# A two-helix minibinder at the surface of a citrate lyase holo-ACP synthase

The starting design was a 64-residue minibinder, two helices joined by a loop, modelled against citrate lyase holo-[acyl-carrier protein] synthase from *Vagococcus*. All the complexes were computed, and the binding outcomes drawn from them are predictions rather than measurements.

Target sequence: MSKNLFVSGEEVVLLDMLEARERRQEKQMNLLKSNDSLTLVSMTMNIPGSIKVVPEITQIFDYLFEELTILFKDCLFLKELHHDKTGHEGYFLLEKEKEAIKKQLIMLEETANFGRLFDLDVVSLVNGNITLISRNDFGLTPRKCFICNENAKACGRNRTHSVEELQLAISEYIEERRDMLND

Starting binder: GPSPKEREDMRIAKVLLAIAKKEIEEYMAEGEKFGGWSSEDSDNDDQLDLIELSMERIKEALAQ

The end of the binder's first helix lay against target K153 and R157. In the loop, binder W37 rested on target R143, A152 and K153 and hydrogen-bonded to target D119. The second helix presented aspartates to target R21, R24, K52, K153 and R159, while binder L50 and I51 covered a nonpolar patch around target L14.

Each candidate was made from the working design, the best one so far, and compared with it. Below, residues belong to the binder unless marked as the target's.

## D41->Q

With D41->Q, the candidate was predicted to bind more weakly. D41, early in the second helix, had lain against target K153 and formed a salt bridge with it. Glutamine is longer and neutral, so lost charge pairing was a plausible cause, although this candidate could not be placed reliably on the target.

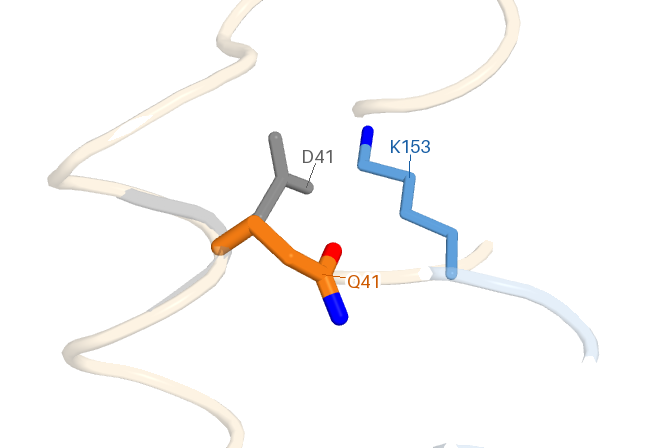
D41->Q beside target K153, with the old side chain in gray, the new one in orange and the target in blue. Only one of the repeated predictions is pictured each time, with dashes for its possible hydrogen bonds; the text follows the consensus of the predictions, so the two can differ.

## L17->I

L17->I gave a candidate predicted to bind far more weakly. L17, in the first helix, had only grazed target L14, too little contact to explain the loss, and the new complex was uncertain. Isoleucine branches next to the backbone and may have disturbed the binder's own helical packing.

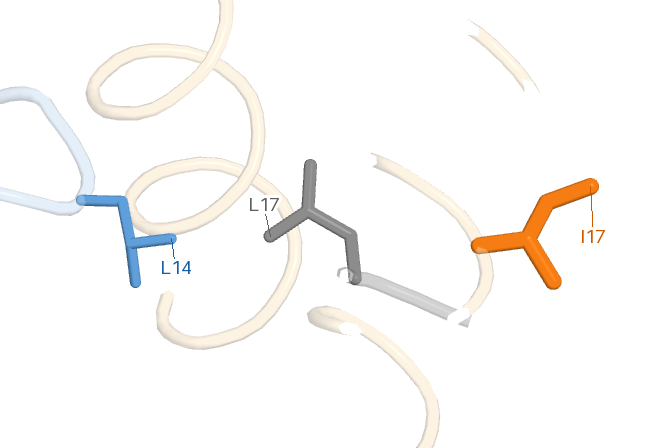
L17->I, overlaid on the earlier pose, near target L14.

## E40->V and D43->E

Carrying both E40->V and D43->E, the binder was predicted to bind far more weakly. In the second helix, D43 had formed salt bridges with target R21 and R24, whereas E40 had merely brushed target R21 and L132. No dependable arrangement emerged for the candidate. The longer glutamate may have misplaced its charge, or valine may have weakened the helix; the two effects could not be separated.

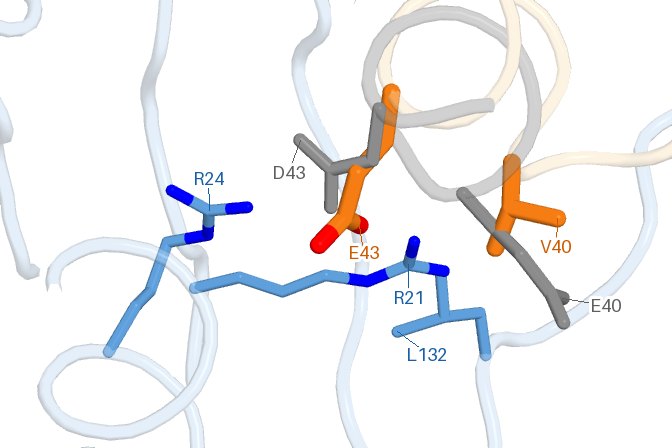
E40->V and D43->E, overlaid on the earlier pose, with target R21, R24 and L132.

## E40->D

E40->D left predicted binding about the same. The shorter acid turned glancing contacts into a salt bridge with target R21 and packing against target L132, and E52 gained a salt bridge with target R159. These additions brought no clear benefit, perhaps because exposed ion pairs barely repay the cost of shedding water. The substitution was not kept.

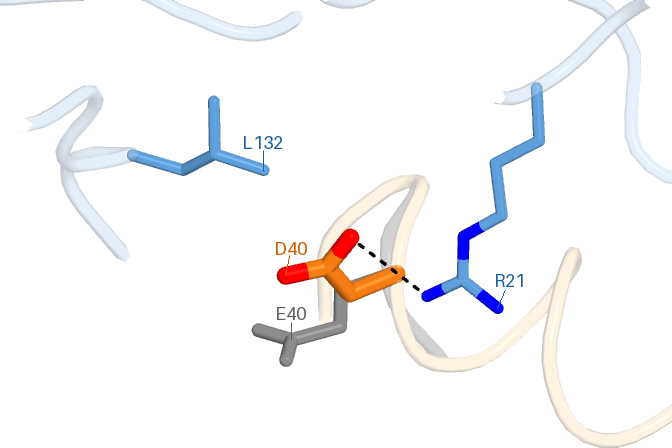
E40->D with target R21 and L132.

## D41->H

The D41->H candidate was predicted to bind more weakly. Histidine still lay against target K153, but the salt bridge was gone, and a new contact between D49 and target V163 did not compensate. Together with the glutamine result, this suggested that the negative charge at position 41 mattered beyond simple contact.

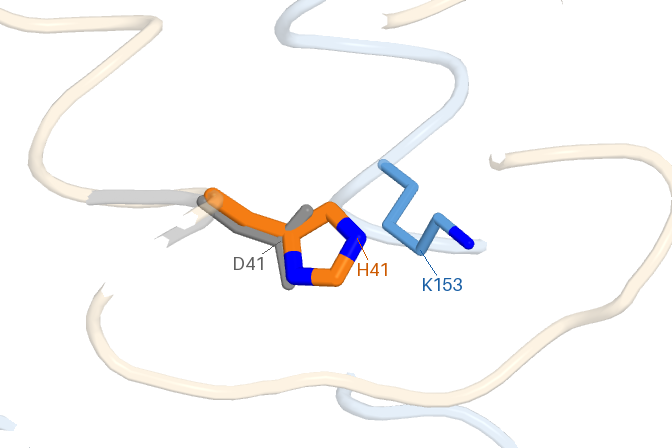
D41->H beside target K153.

## W37->N and L50->V

When W37->N was combined with L50->V, the candidate was predicted to bind far more weakly, and its position on the target was unresolved. W37 had joined a broad ring surface with a hydrogen bond to target D119, while L50 had nestled against target L14, M17 and S50. Both replacements were smaller and probably left surface uncovered, but neither could be blamed individually.

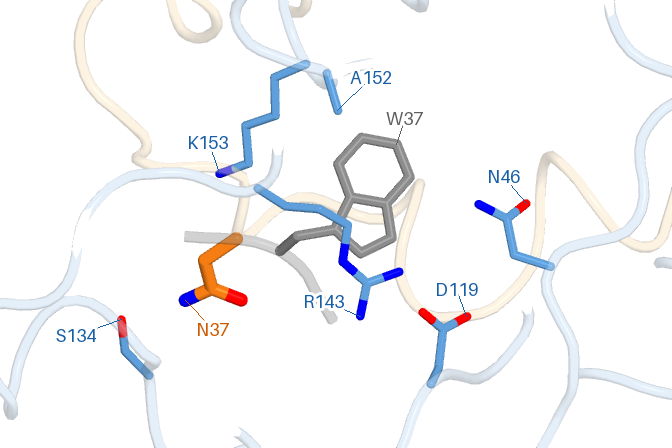
W37->N, overlaid on the earlier pose, among target residues including D119, R143, A152 and K153.

## R57->Y

After R57->Y, the binder was predicted to bind far more weakly. R57, late in the second helix, had formed a salt bridge with target E11, which neutral tyrosine could not reproduce. That pair may have secured this end of the helix, though the candidate yielded no trustworthy complex in which to check.

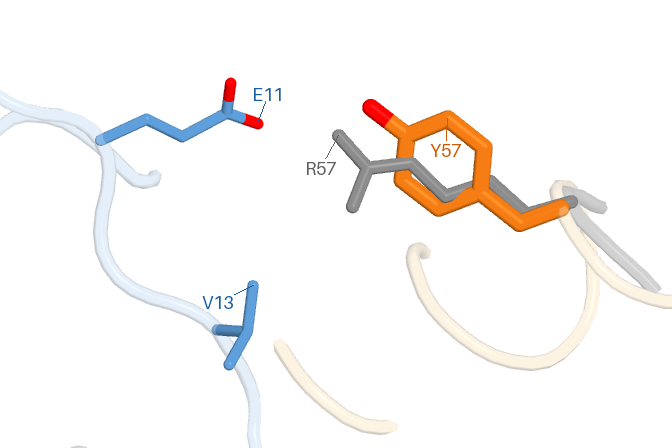
R57->Y, overlaid on the earlier pose, with target E11 and V13.

## D46->S

With D46->S, the candidate was predicted to bind far more tightly. In the middle of the second helix, a salt bridge to target K52 became a hydrogen bond to the same lysine. One turn along, D49 gained a hydrogen bond to the backbone of target G49 and packed against target G49 and V163.

The small, neutral serine may have eased crowding and repulsion among the binder's aspartates, letting the helix settle while still giving the lysine a polar partner. This candidate replaced the start as the working design.

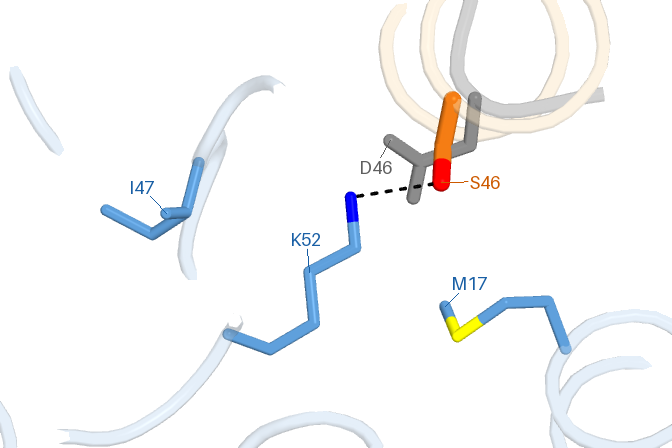
D46->S with target M17, I47 and K52.

## F34->N and S54->E

Together, F34->N and S54->E made no appreciable difference to predicted binding. At the end of the first helix, F34 had skimmed target N136, and N34 made a backbone hydrogen bond to it. Position 54, in the second helix, had no lasting target contact with either side chain. Elsewhere, Q47 lost its hydrogen bond to target R21. Neither substitution was retained.

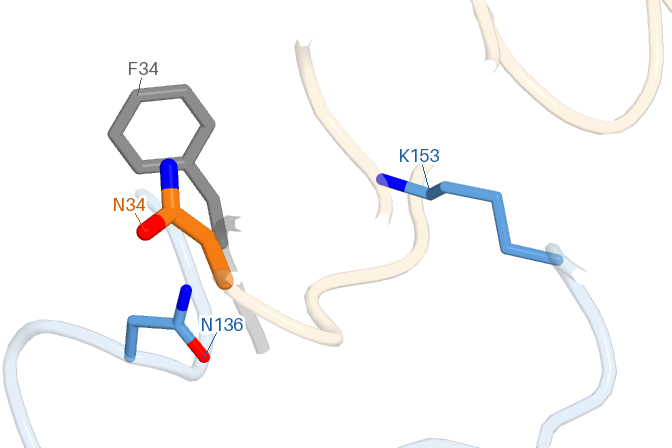
F34->N with target N136 and K153.

## L17->S and D49->L

The candidate bearing L17->S and D49->L was predicted to bind far more weakly. It could not be positioned with confidence, but leucine could supply neither D49's salt bridge to target R159 nor its hydrogen bond to the backbone of target G49. Serine at position 17, where leucine had scarcely reached target L14, may also have loosened the binder's fold. Either change could have been responsible.

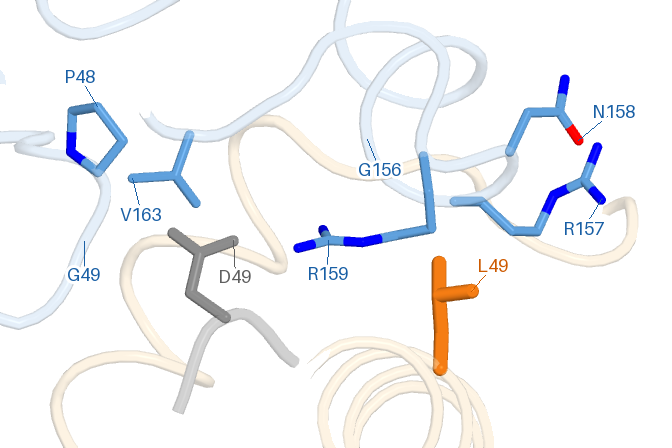
D49->L, overlaid on the earlier pose, among target residues including G49, R159 and V163.

## E40->P and R57->P

E40->P with R57->P produced a binder predicted to bind far more weakly, with no well-defined placement. E40 had rested on target L132, and R57 had paired with target E11. Proline carries no charge and lacks the backbone NH that helices use for hydrogen bonding, so distortion of the second helix may have compounded the loss of the ion pair. Each substitution's share remained unknown.

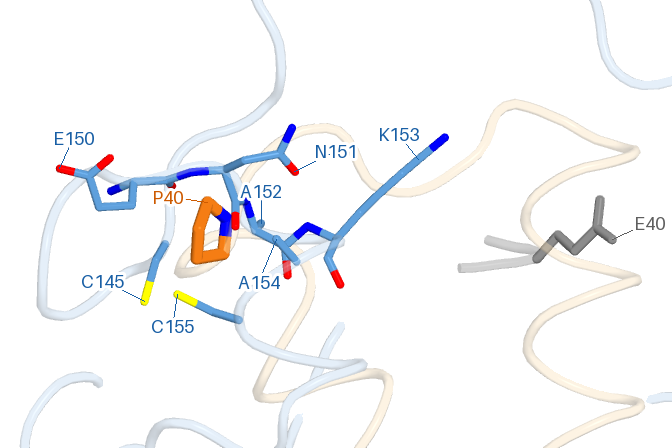
E40->P, overlaid on the earlier pose, with target C145 and E150 through C155.

## G31->T

The G31->T candidate was predicted to bind far more weakly. G31, near the end of the first helix, had made a backbone hydrogen bond to target K153; threonine's contacts could not be established. A branched side chain may have been incompatible with the local packing or backbone shape that glycine allowed.

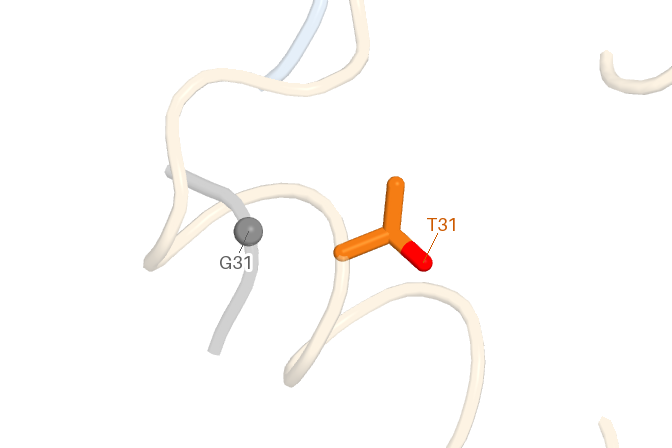
G31->T, overlaid on the earlier pose, with no target residue near enough to be drawn.

## E25->Q and F34->D

Carrying E25->Q and F34->D, the binder was predicted to bind more tightly. In the first helix, E25 had hardly met target R157, whereas Q25 packed against it and hydrogen-bonded to its backbone. Unlike a carboxylate, an amide can donate a hydrogen bond as well as accept one. D34, like F34, stayed at the fringe of target N136.

The new contacts were at position 25, but an acid at 34 might also have suited this basic surface, so the gain belonged to the pair. Both joined S46 in the working design.

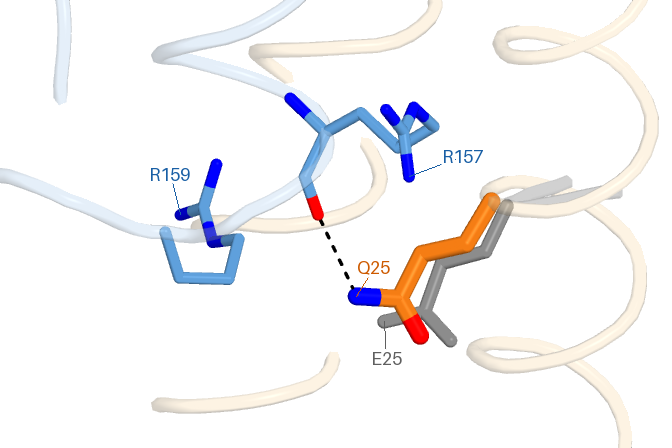
E25->Q with target R157 and R159.

## W37->Y

With W37->Y, the candidate was predicted to bind about as tightly as the working design. Tyrosine preserved the loop's packing against target R143, A152 and K153, and hydrogen-bonded to target N46 in place of target D119. S38 lost contact with target L132, and N44 and Q47 lost their hydrogen bonds to target R21. The site apparently accepted either polar aromatic ring, and W37 stayed.

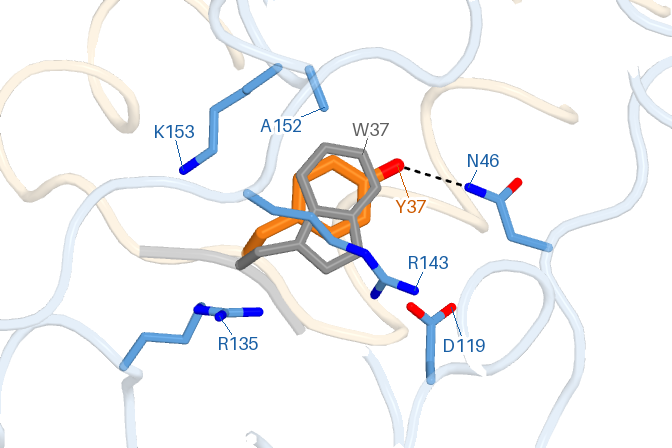
W37->Y among target N46, D119, R135, R143, A152 and K153.

## S39->E

Predicted binding was essentially unchanged by S39->E. At the start of the second helix, serine had packed against target D119 and bonded to target D121 through both backbone and side chain. Glutamate kept the backbone bond, packed against target R24 and L132, formed a salt bridge with that arginine, and hydrogen-bonded to target Q28 and S42.

It also brought a negative charge close to target D121, while N44 and Q47 lost their hydrogen bonds to target R21. Gains and costs seemed to cancel, and S39 was kept.

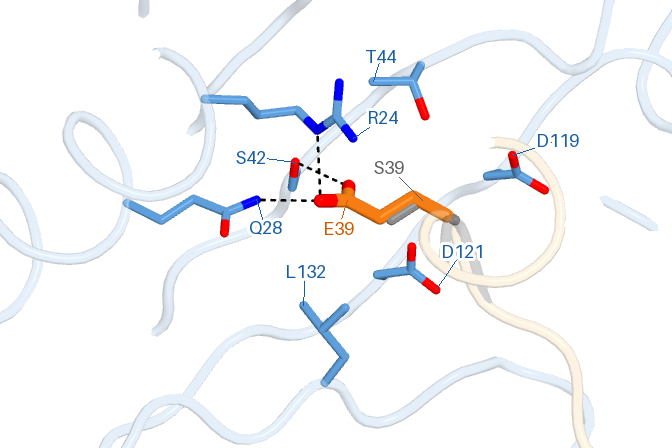
S39->E among target residues including R24, Q28, S42, D121 and L132.

## D46->S, E25->Q and F34->D in the whole complex

The best design of the series carried D46->S, E25->Q and F34->D. It was predicted to bind far more tightly than the start, and its interface was modelled with confidence.

Final binder: GPSPKEREDMRIAKVLLAIAKKEIQEYMAEGEKDGGWSSEDSDNDSQLDLIELSMERIKEALAQ

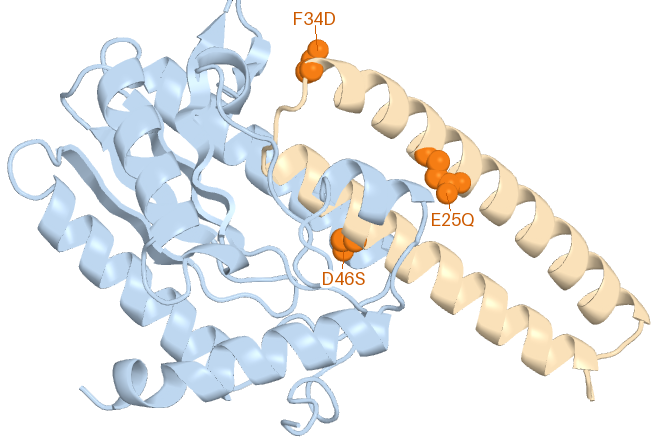
The final complex, with the target in pale blue, the binder in pale orange and the side chains that differ from the start as orange spheres.

## What this target wants from a binder

The predictions favored charges placed against specific partners: an acid at 41 for target K153 and arginine at 57 for target E11. Aspartates at 43 and 49, facing target arginines, also appeared important, although each was changed only alongside another residue. At 46, a small neutral hydroxyl was much preferred to an acid, even beside target K52. Glutamine at 25, against target R157, was favored in combination with aspartate at 34.

Around these polar contacts, the models favored an aromatic ring able to hydrogen-bond at 37, either tryptophan or tyrosine, and retained leucine at 50 over target L14 and M17. They disfavored replacing G31 or L17, removing the charge at 41 or 57, and introducing the pair of prolines into the second helix. Extra salt bridges from positions 39 and 40 brought no predicted gain, so the fit of each charge appeared to matter more than the number of ion pairs.